Shaping an antibody against an Aquirufa carrier domain

This antibody Fv covers a patch on a carrier domain-containing protein from Aquirufa, where the two ends of the target chain lie near several stretches of helix and a short loop. The surface mixes hydrophobic side chains with polar and acidic ones.

The target sequence is: MNFKHWLITQIASEASIAEEEVDCDMAFEHFNLDSLSIVSISFEMESVFQLENVDPSLFSEFNTINKLCVWMENQQ

The starting antibody is: VH: QVQLVQSGAEVKKPGASVKVSCKAFGYTFTFRYMHWVRQAPGQGLEWVGWIDPEDGETNYAQKFQGRVTMTRDTSISTAYMELSRLRSDDTAVYYCARDFNGLQAADIWGQGTMVTVSS VL: DIQMTQSPSSVSASVGDRVTIACRASESISNKLNWYQQRPGKAPQLLIYAASLLKSGVPSRFSGSGSGTDFTLTINSLQPEDFATYYCQQNKKLPVTFGGGTKLEIK

Folding the sequences together gives this model.
């Protein structure tokens, strides 16, 4: 699984930007995502990777794609 | 609009090599892994390997280790698969296929390239 | 390597029928199972990923279920364009492996 690539696709889709514009070290708050977008990505993450209780607050705790990828890798 | 266009059919003798090309259109070529999958006539699908077009990293199925080389040219958005020391059981349609969102699945497929190996 | 076994190898059905295709993995793959459709003379197309999630643009008459080792693709109310070969594919471990296929034929 390439969790980094998956997150890039989700952020790009929700922020309506091209994937090449996604900076993996940029804090999620700078992508102009609304709270419904974060909840939506959290639900997709649960479904696609069969994770339990993915809390939207993870996007504040692990606030970049690169940080969140490390957390996702540890959930295997 | 998003598509993969492969090179034409090849006829080869046993012991030769073949190089199939796959040109990507409609997306950023370096942002998606490229899979290669083959299908012998009347048979199922067999994964050959993948390449990361960004840095050229590859992963090959053990069956093809030492005979397959996957490369790319990012300036023309083209992936290549070369198979050497061909034998008759390498006769198949060879597909390139774009990785689906990092999930090691394939969402966009080339039209396929028939490679026939006969003496 | 993870072996994927599909059953049946072929099935005959009529337009409007409901068809179920099975796929079994040689070890647990959690939900790491995808389904493809291949029409004669065409490249495969992704239908379902993560065992049960429909690829965008795939008709809702297709559904997937299962987890662990046993998986099912269901097609409700078959249409003429659904007569094709169906493959499962695991993405839990490299090498990626496919099932042997199930050919769905018109009765």

Structures and outcomes here are computed, not measured, with each substitution's effect inferred from how a model rates the predicted interface. Numbering is sequential along each chain, and every round changes one residue in the best design so far.

What does light-chain K32Y do in CDR-L1? It is predicted to boost binding, and it is carried forward. The lysine rests against target M1. Tyrosine keeps that contact, reaches target F49 and forms a hydrogen bond with target Q76. An aromatic ring tipped with a hydroxyl probably suits this spot because it can serve hydrophobic and polar neighbours at once.

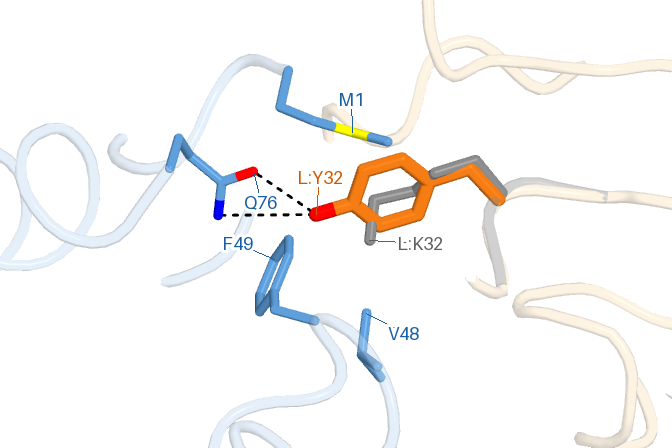
Light-chain K32Y, with the old side chain in gray, the new one in orange, and target M1, V48, F49 and Q76 in blue. Here and below, any dashes link polar atoms that lie close in one sampled model; a bond that most other predictions lack is treated as absent in the text.

How does heavy-chain R32L fare in CDR-H1? It comes out far behind in the prediction, so arginine stays. Arginine forms a salt bridge with target E19 and lies against target H5, to which it also hydrogen-bonds. Leucine can supply neither polar interaction, a likely reason for the drop, though the variant cannot be placed reliably on the target.

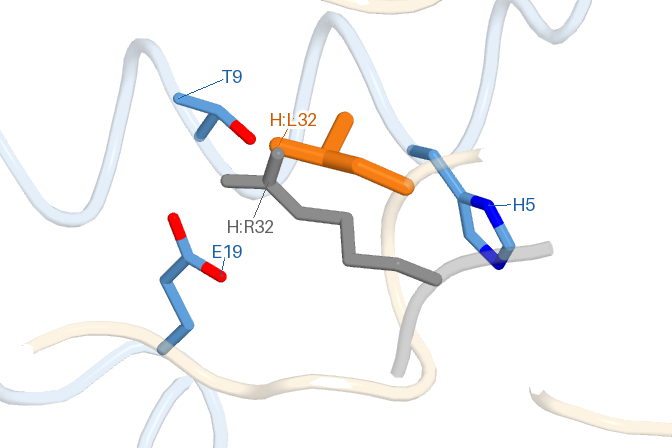
Heavy-chain R32L with target H5, T9 and E19.

Does light-chain S30F, in CDR-L1, make a difference? Predicted binding is essentially unchanged, and serine is kept. Both side chains only graze target Q50, so the large ring appears to find little use. The hydrogen bond from light-chain framework residue S67 to target Q50 disappears without evident cost.

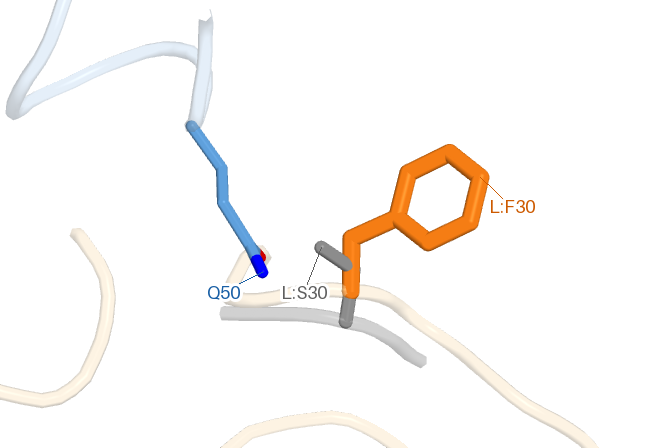
Light-chain S30F beside target Q50.

What about heavy-chain N101I in CDR-H3? This substitution is expected to reduce affinity and is set aside. Asparagine sits against target T9. Isoleucine does too, and adds packing and a backbone-to-backbone hydrogen bond with target W6. Elsewhere, heavy-chain Y33 and Q104 settle against target H5 and M1, respectively. However, heavy-chain R32 loses its packing and hydrogen bond with target H5, and heavy-chain G102 loses its backbone hydrogen bond to the same histidine. Those losses may outweigh the gains.

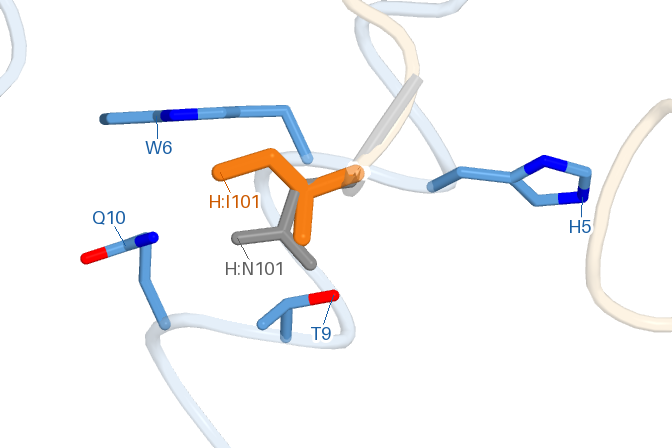
Heavy-chain N101I with target H5, W6, T9 and Q10.

Further along that loop, what happens with heavy-chain L103P? Predicted binding diminishes sharply, and leucine remains. It nestles among target M1, W6, V48 and F49, a hydrophobic cluster that joins distant parts of the sequence. The proline variant yields no trustworthy structure of the complex. Proline's short reach and constrained backbone could each keep the loop from filling this site.

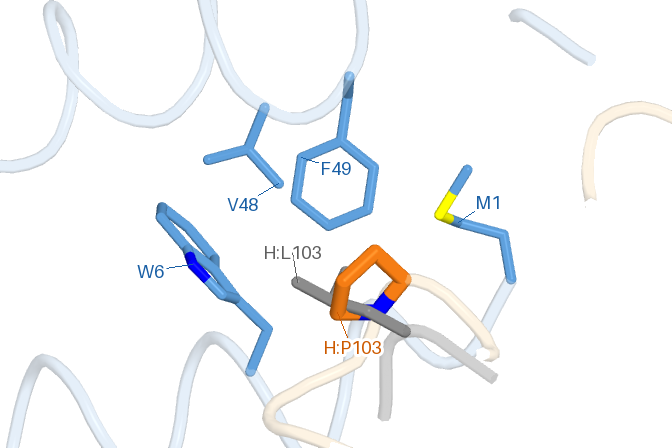
Heavy-chain L103P among target M1, W6, V48 and F49.

How does CDR-L3 respond to light-chain N91M? The variant comes out behind in the prediction and is dropped. Asparagine and methionine both lie against target M1, while the hydrogen bond between light-chain S67 and target Q50 is lost. That bond also vanishes in the neutral light-chain S30F round, so the contacts do not readily explain this result.

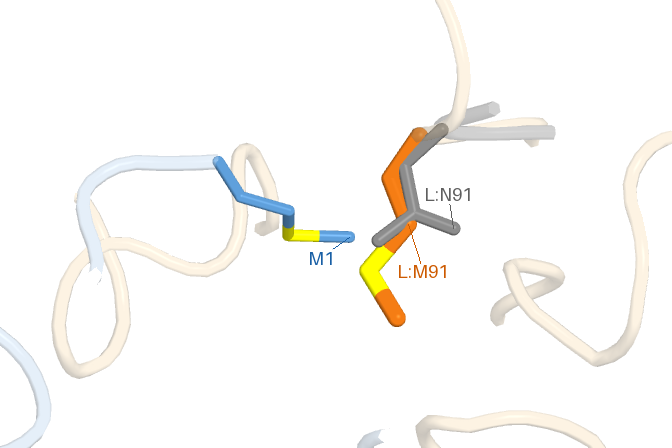
Light-chain N91M next to target M1.

And light-chain N91D, at the same position? It is expected to reduce affinity greatly, so asparagine is retained. The original residue contacts target M1, but the variant's placement is too uncertain to read. Aspartate is nearly the same shape as asparagine, which suggests that the trouble is its charge or the loss of the amide's hydrogen-bond donor.

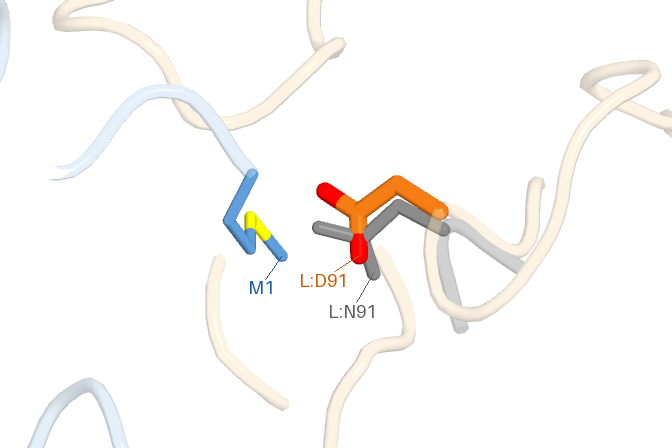
Light-chain N91D next to target M1.

Back in CDR-L1, what is the effect of light-chain N31H? It is predicted to diminish binding and is not kept. Asparagine hydrogen-bonds to the backbone of target S47 and V48 and leans on target Q50. Histidine keeps the bond to V48 and contacts target V48, F49 and Q50, but gives up the bond to S47. Hydrogen bonds from heavy-chain R32 to target H5 and from light-chain S67 to target Q50 also go. The compact amide seems to match the backbone at this helix end better than a ring does.

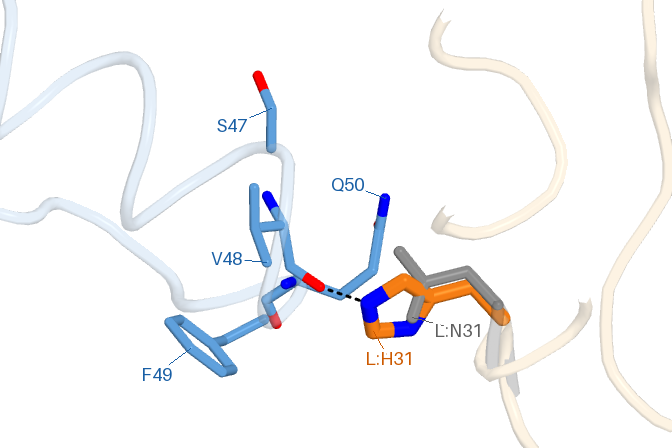
Light-chain N31H with target S47, V48, F49 and Q50.

Where does heavy-chain Q104D, in CDR-H3, leave the design? It comes out ahead in the prediction and joins light-chain K32Y in the best design so far. Glutamine only brushes target M1, whereas aspartate hydrogen-bonds to its backbone. Because M1 begins the modelled chain, the positive amino terminus may also favor an acidic partner. The gain comes even though light-chain N91 no longer packs against target M1.

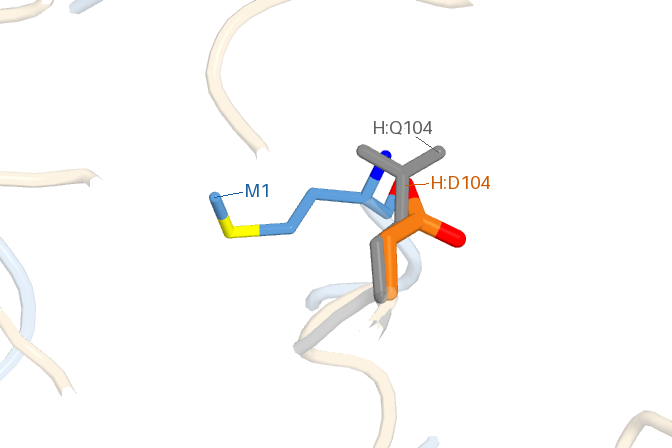
Heavy-chain Q104D beside target M1.

What follows from heavy-chain G102Q in the same loop? A large loss of affinity is expected, and glycine stays. Its backbone hydrogen-bonds directly to the backbone of target N2, which takes a close approach. No dependable arrangement emerges with glutamine. There may be no room for a side chain, or the loop may need a bend that glycine adopts most easily.

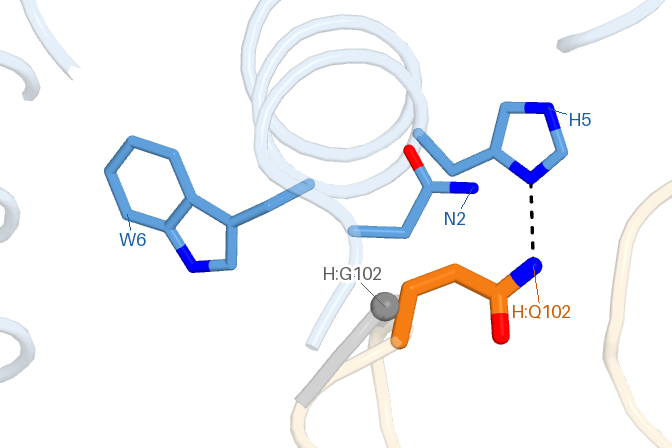
Heavy-chain G102Q with target N2, H5 and W6.

How does heavy-chain F31L compare, over in CDR-H1? It comes out about level in the prediction, so phenylalanine is left in place. Either side chain lies along target E19 and E20, and the leucine variant adds a hydrogen bond from its backbone to target H5. This packing apparently does not require an aromatic ring.

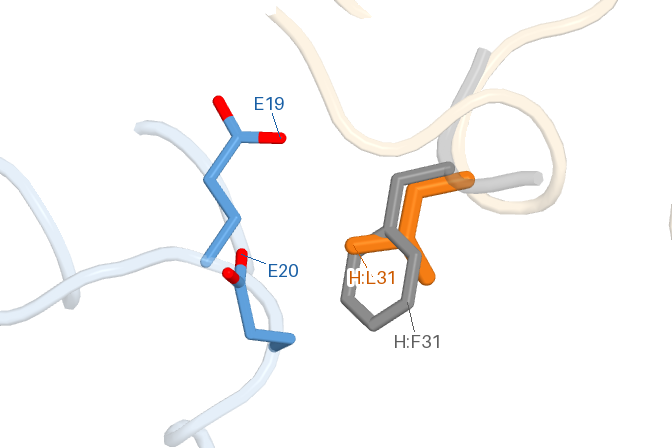
Heavy-chain F31L alongside target E19 and E20.

Next door, what does heavy-chain R32Y do? It is predicted to diminish binding severely and is discarded. In the best design so far, arginine still forms its salt bridge with target E19, while the tyrosine variant has no convincing fit to the target. Leucine and tyrosine differ in shape and polarity but both lack a positive charge, which points to charge as an important feature here.

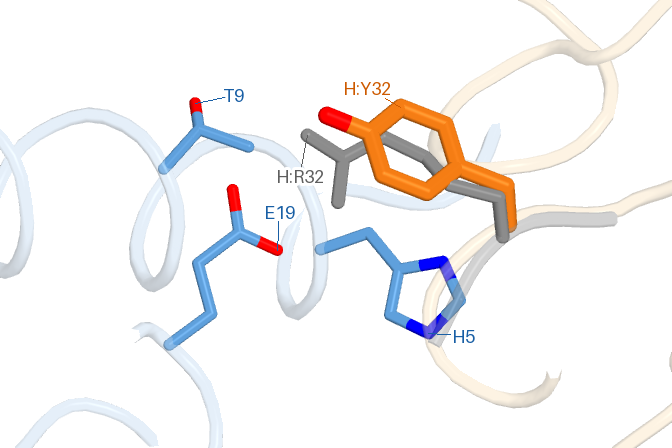
Heavy-chain R32Y laid onto the earlier design's pose, with target H5, T9 and E19.

What comes of light-chain S30R in CDR-L1? This substitution is expected to enhance affinity, and it is carried forward. Where serine hardly reaches target Q50, arginine hydrogen-bonds to the backbone of target F49 and Q50. Phenylalanine at this position makes no real difference, so bulk alone is an unlikely explanation. The benefit probably comes from a long, flexible side chain that can bring donors to backbone carbonyls.

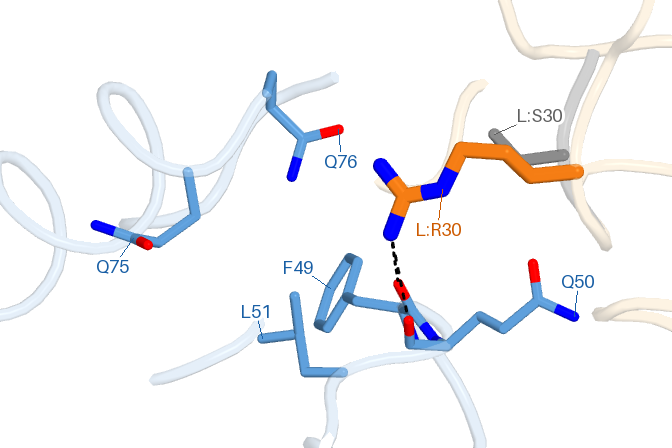
Light-chain S30R with target F49, Q50, L51, Q75 and Q76.

How does heavy-chain D99E play out at the start of CDR-H3? The variant falls far behind in the prediction, and aspartate is kept. Aspartate makes only glancing contact with target H5, and glutamate actually gains a hydrogen bond to it, so the contacts do not explain the loss. One possibility is that aspartate supports the loop's shape in a way the longer side chain cannot.

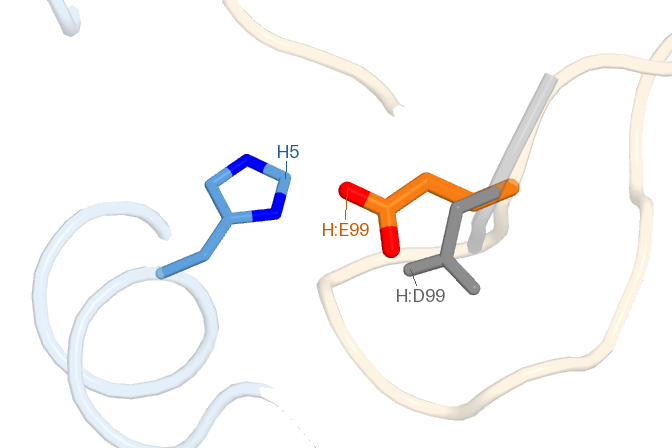
Heavy-chain D99E near target H5.

What if the substitution is heavy-chain D99G instead? It too is expected to reduce affinity steeply, and aspartate again stays. Glycine removes the side chain that skims target H5, and the resulting complex cannot be modelled with confidence. Since both lengthening and removing the side chain are costly, a structural role within the antibody is plausible.

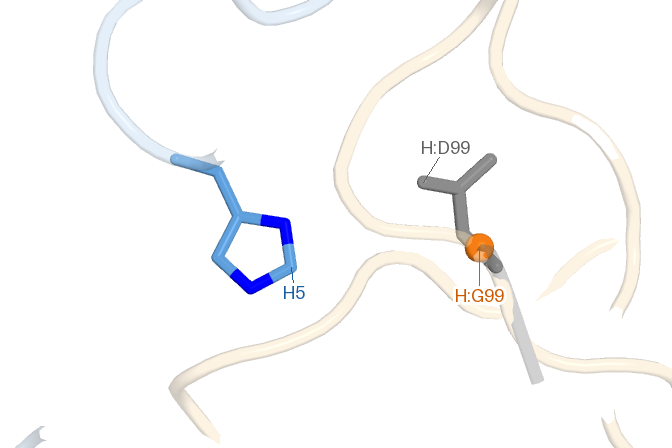
Heavy-chain D99G laid onto the earlier design's pose, with target H5.

The best design overall combines light-chain K32Y, heavy-chain Q104D and light-chain S30R. It comes out far ahead of the starting antibody in the prediction, and its interface is modelled with confidence.

Its sequence is: VH: QVQLVQSGAEVKKPGASVKVSCKAFGYTFTFRYMHWVRQAPGQGLEWVGWIDPEDGETNYAQKFQGRVTMTRDTSISTAYMELSRLRSDDTAVYYCARDFNGLDAADIWGQGTMVTVSS VL: DIQMTQSPSSVSASVGDRVTIACRASESIRNYLNWYQQRPGKAPQLLIYAASLLKSGVPSRFSGSGSGTDFTLTINSLQPEDFATYYCQQNKKLPVTFGGGTKLEIK

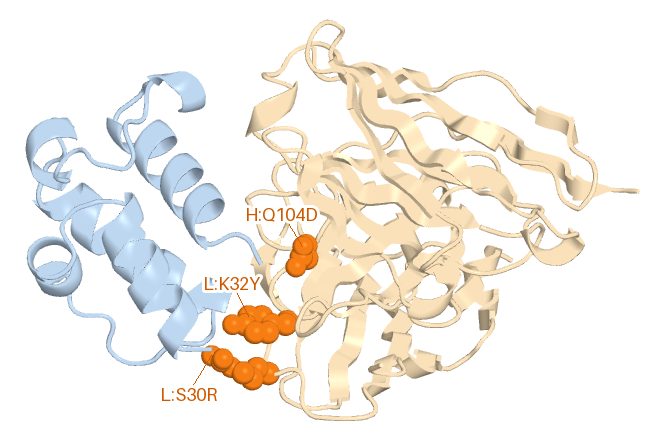
The whole final complex, with the target in pale blue, the antibody in pale orange and the side chains that differ from the start as orange spheres.

On the heavy-chain side, the predictions favor a hydrophobic anchor with closely fitted polar contacts around it. Heavy-chain L103 fills the cluster of target M1, W6, V48 and F49, heavy-chain G102 meets the backbone of target N2, and the short, acidic heavy-chain D104 engages the backbone of target M1. Heavy-chain R32 supplies a positive charge for target E19 and also contacts target H5, while heavy-chain position 31 accepts either phenylalanine or leucine.

On the light-chain side, they favor hydrogen-bond donors facing the target backbone from S47 to Q50, provided by a compact N31 and a long R30. Light-chain Y32 adds a ring against target M1 and F49 and a hydrogen bond to target Q76.

The changes to avoid, judging by the predictions, are uncharged replacements for heavy-chain R32, bulk at heavy-chain G102, proline at heavy-chain L103 and histidine at light-chain N31. Heavy-chain D99 and N101 and light-chain N91 also fare better than every replacement tried, so these small polar residues are worth keeping even where they make little contact with the target.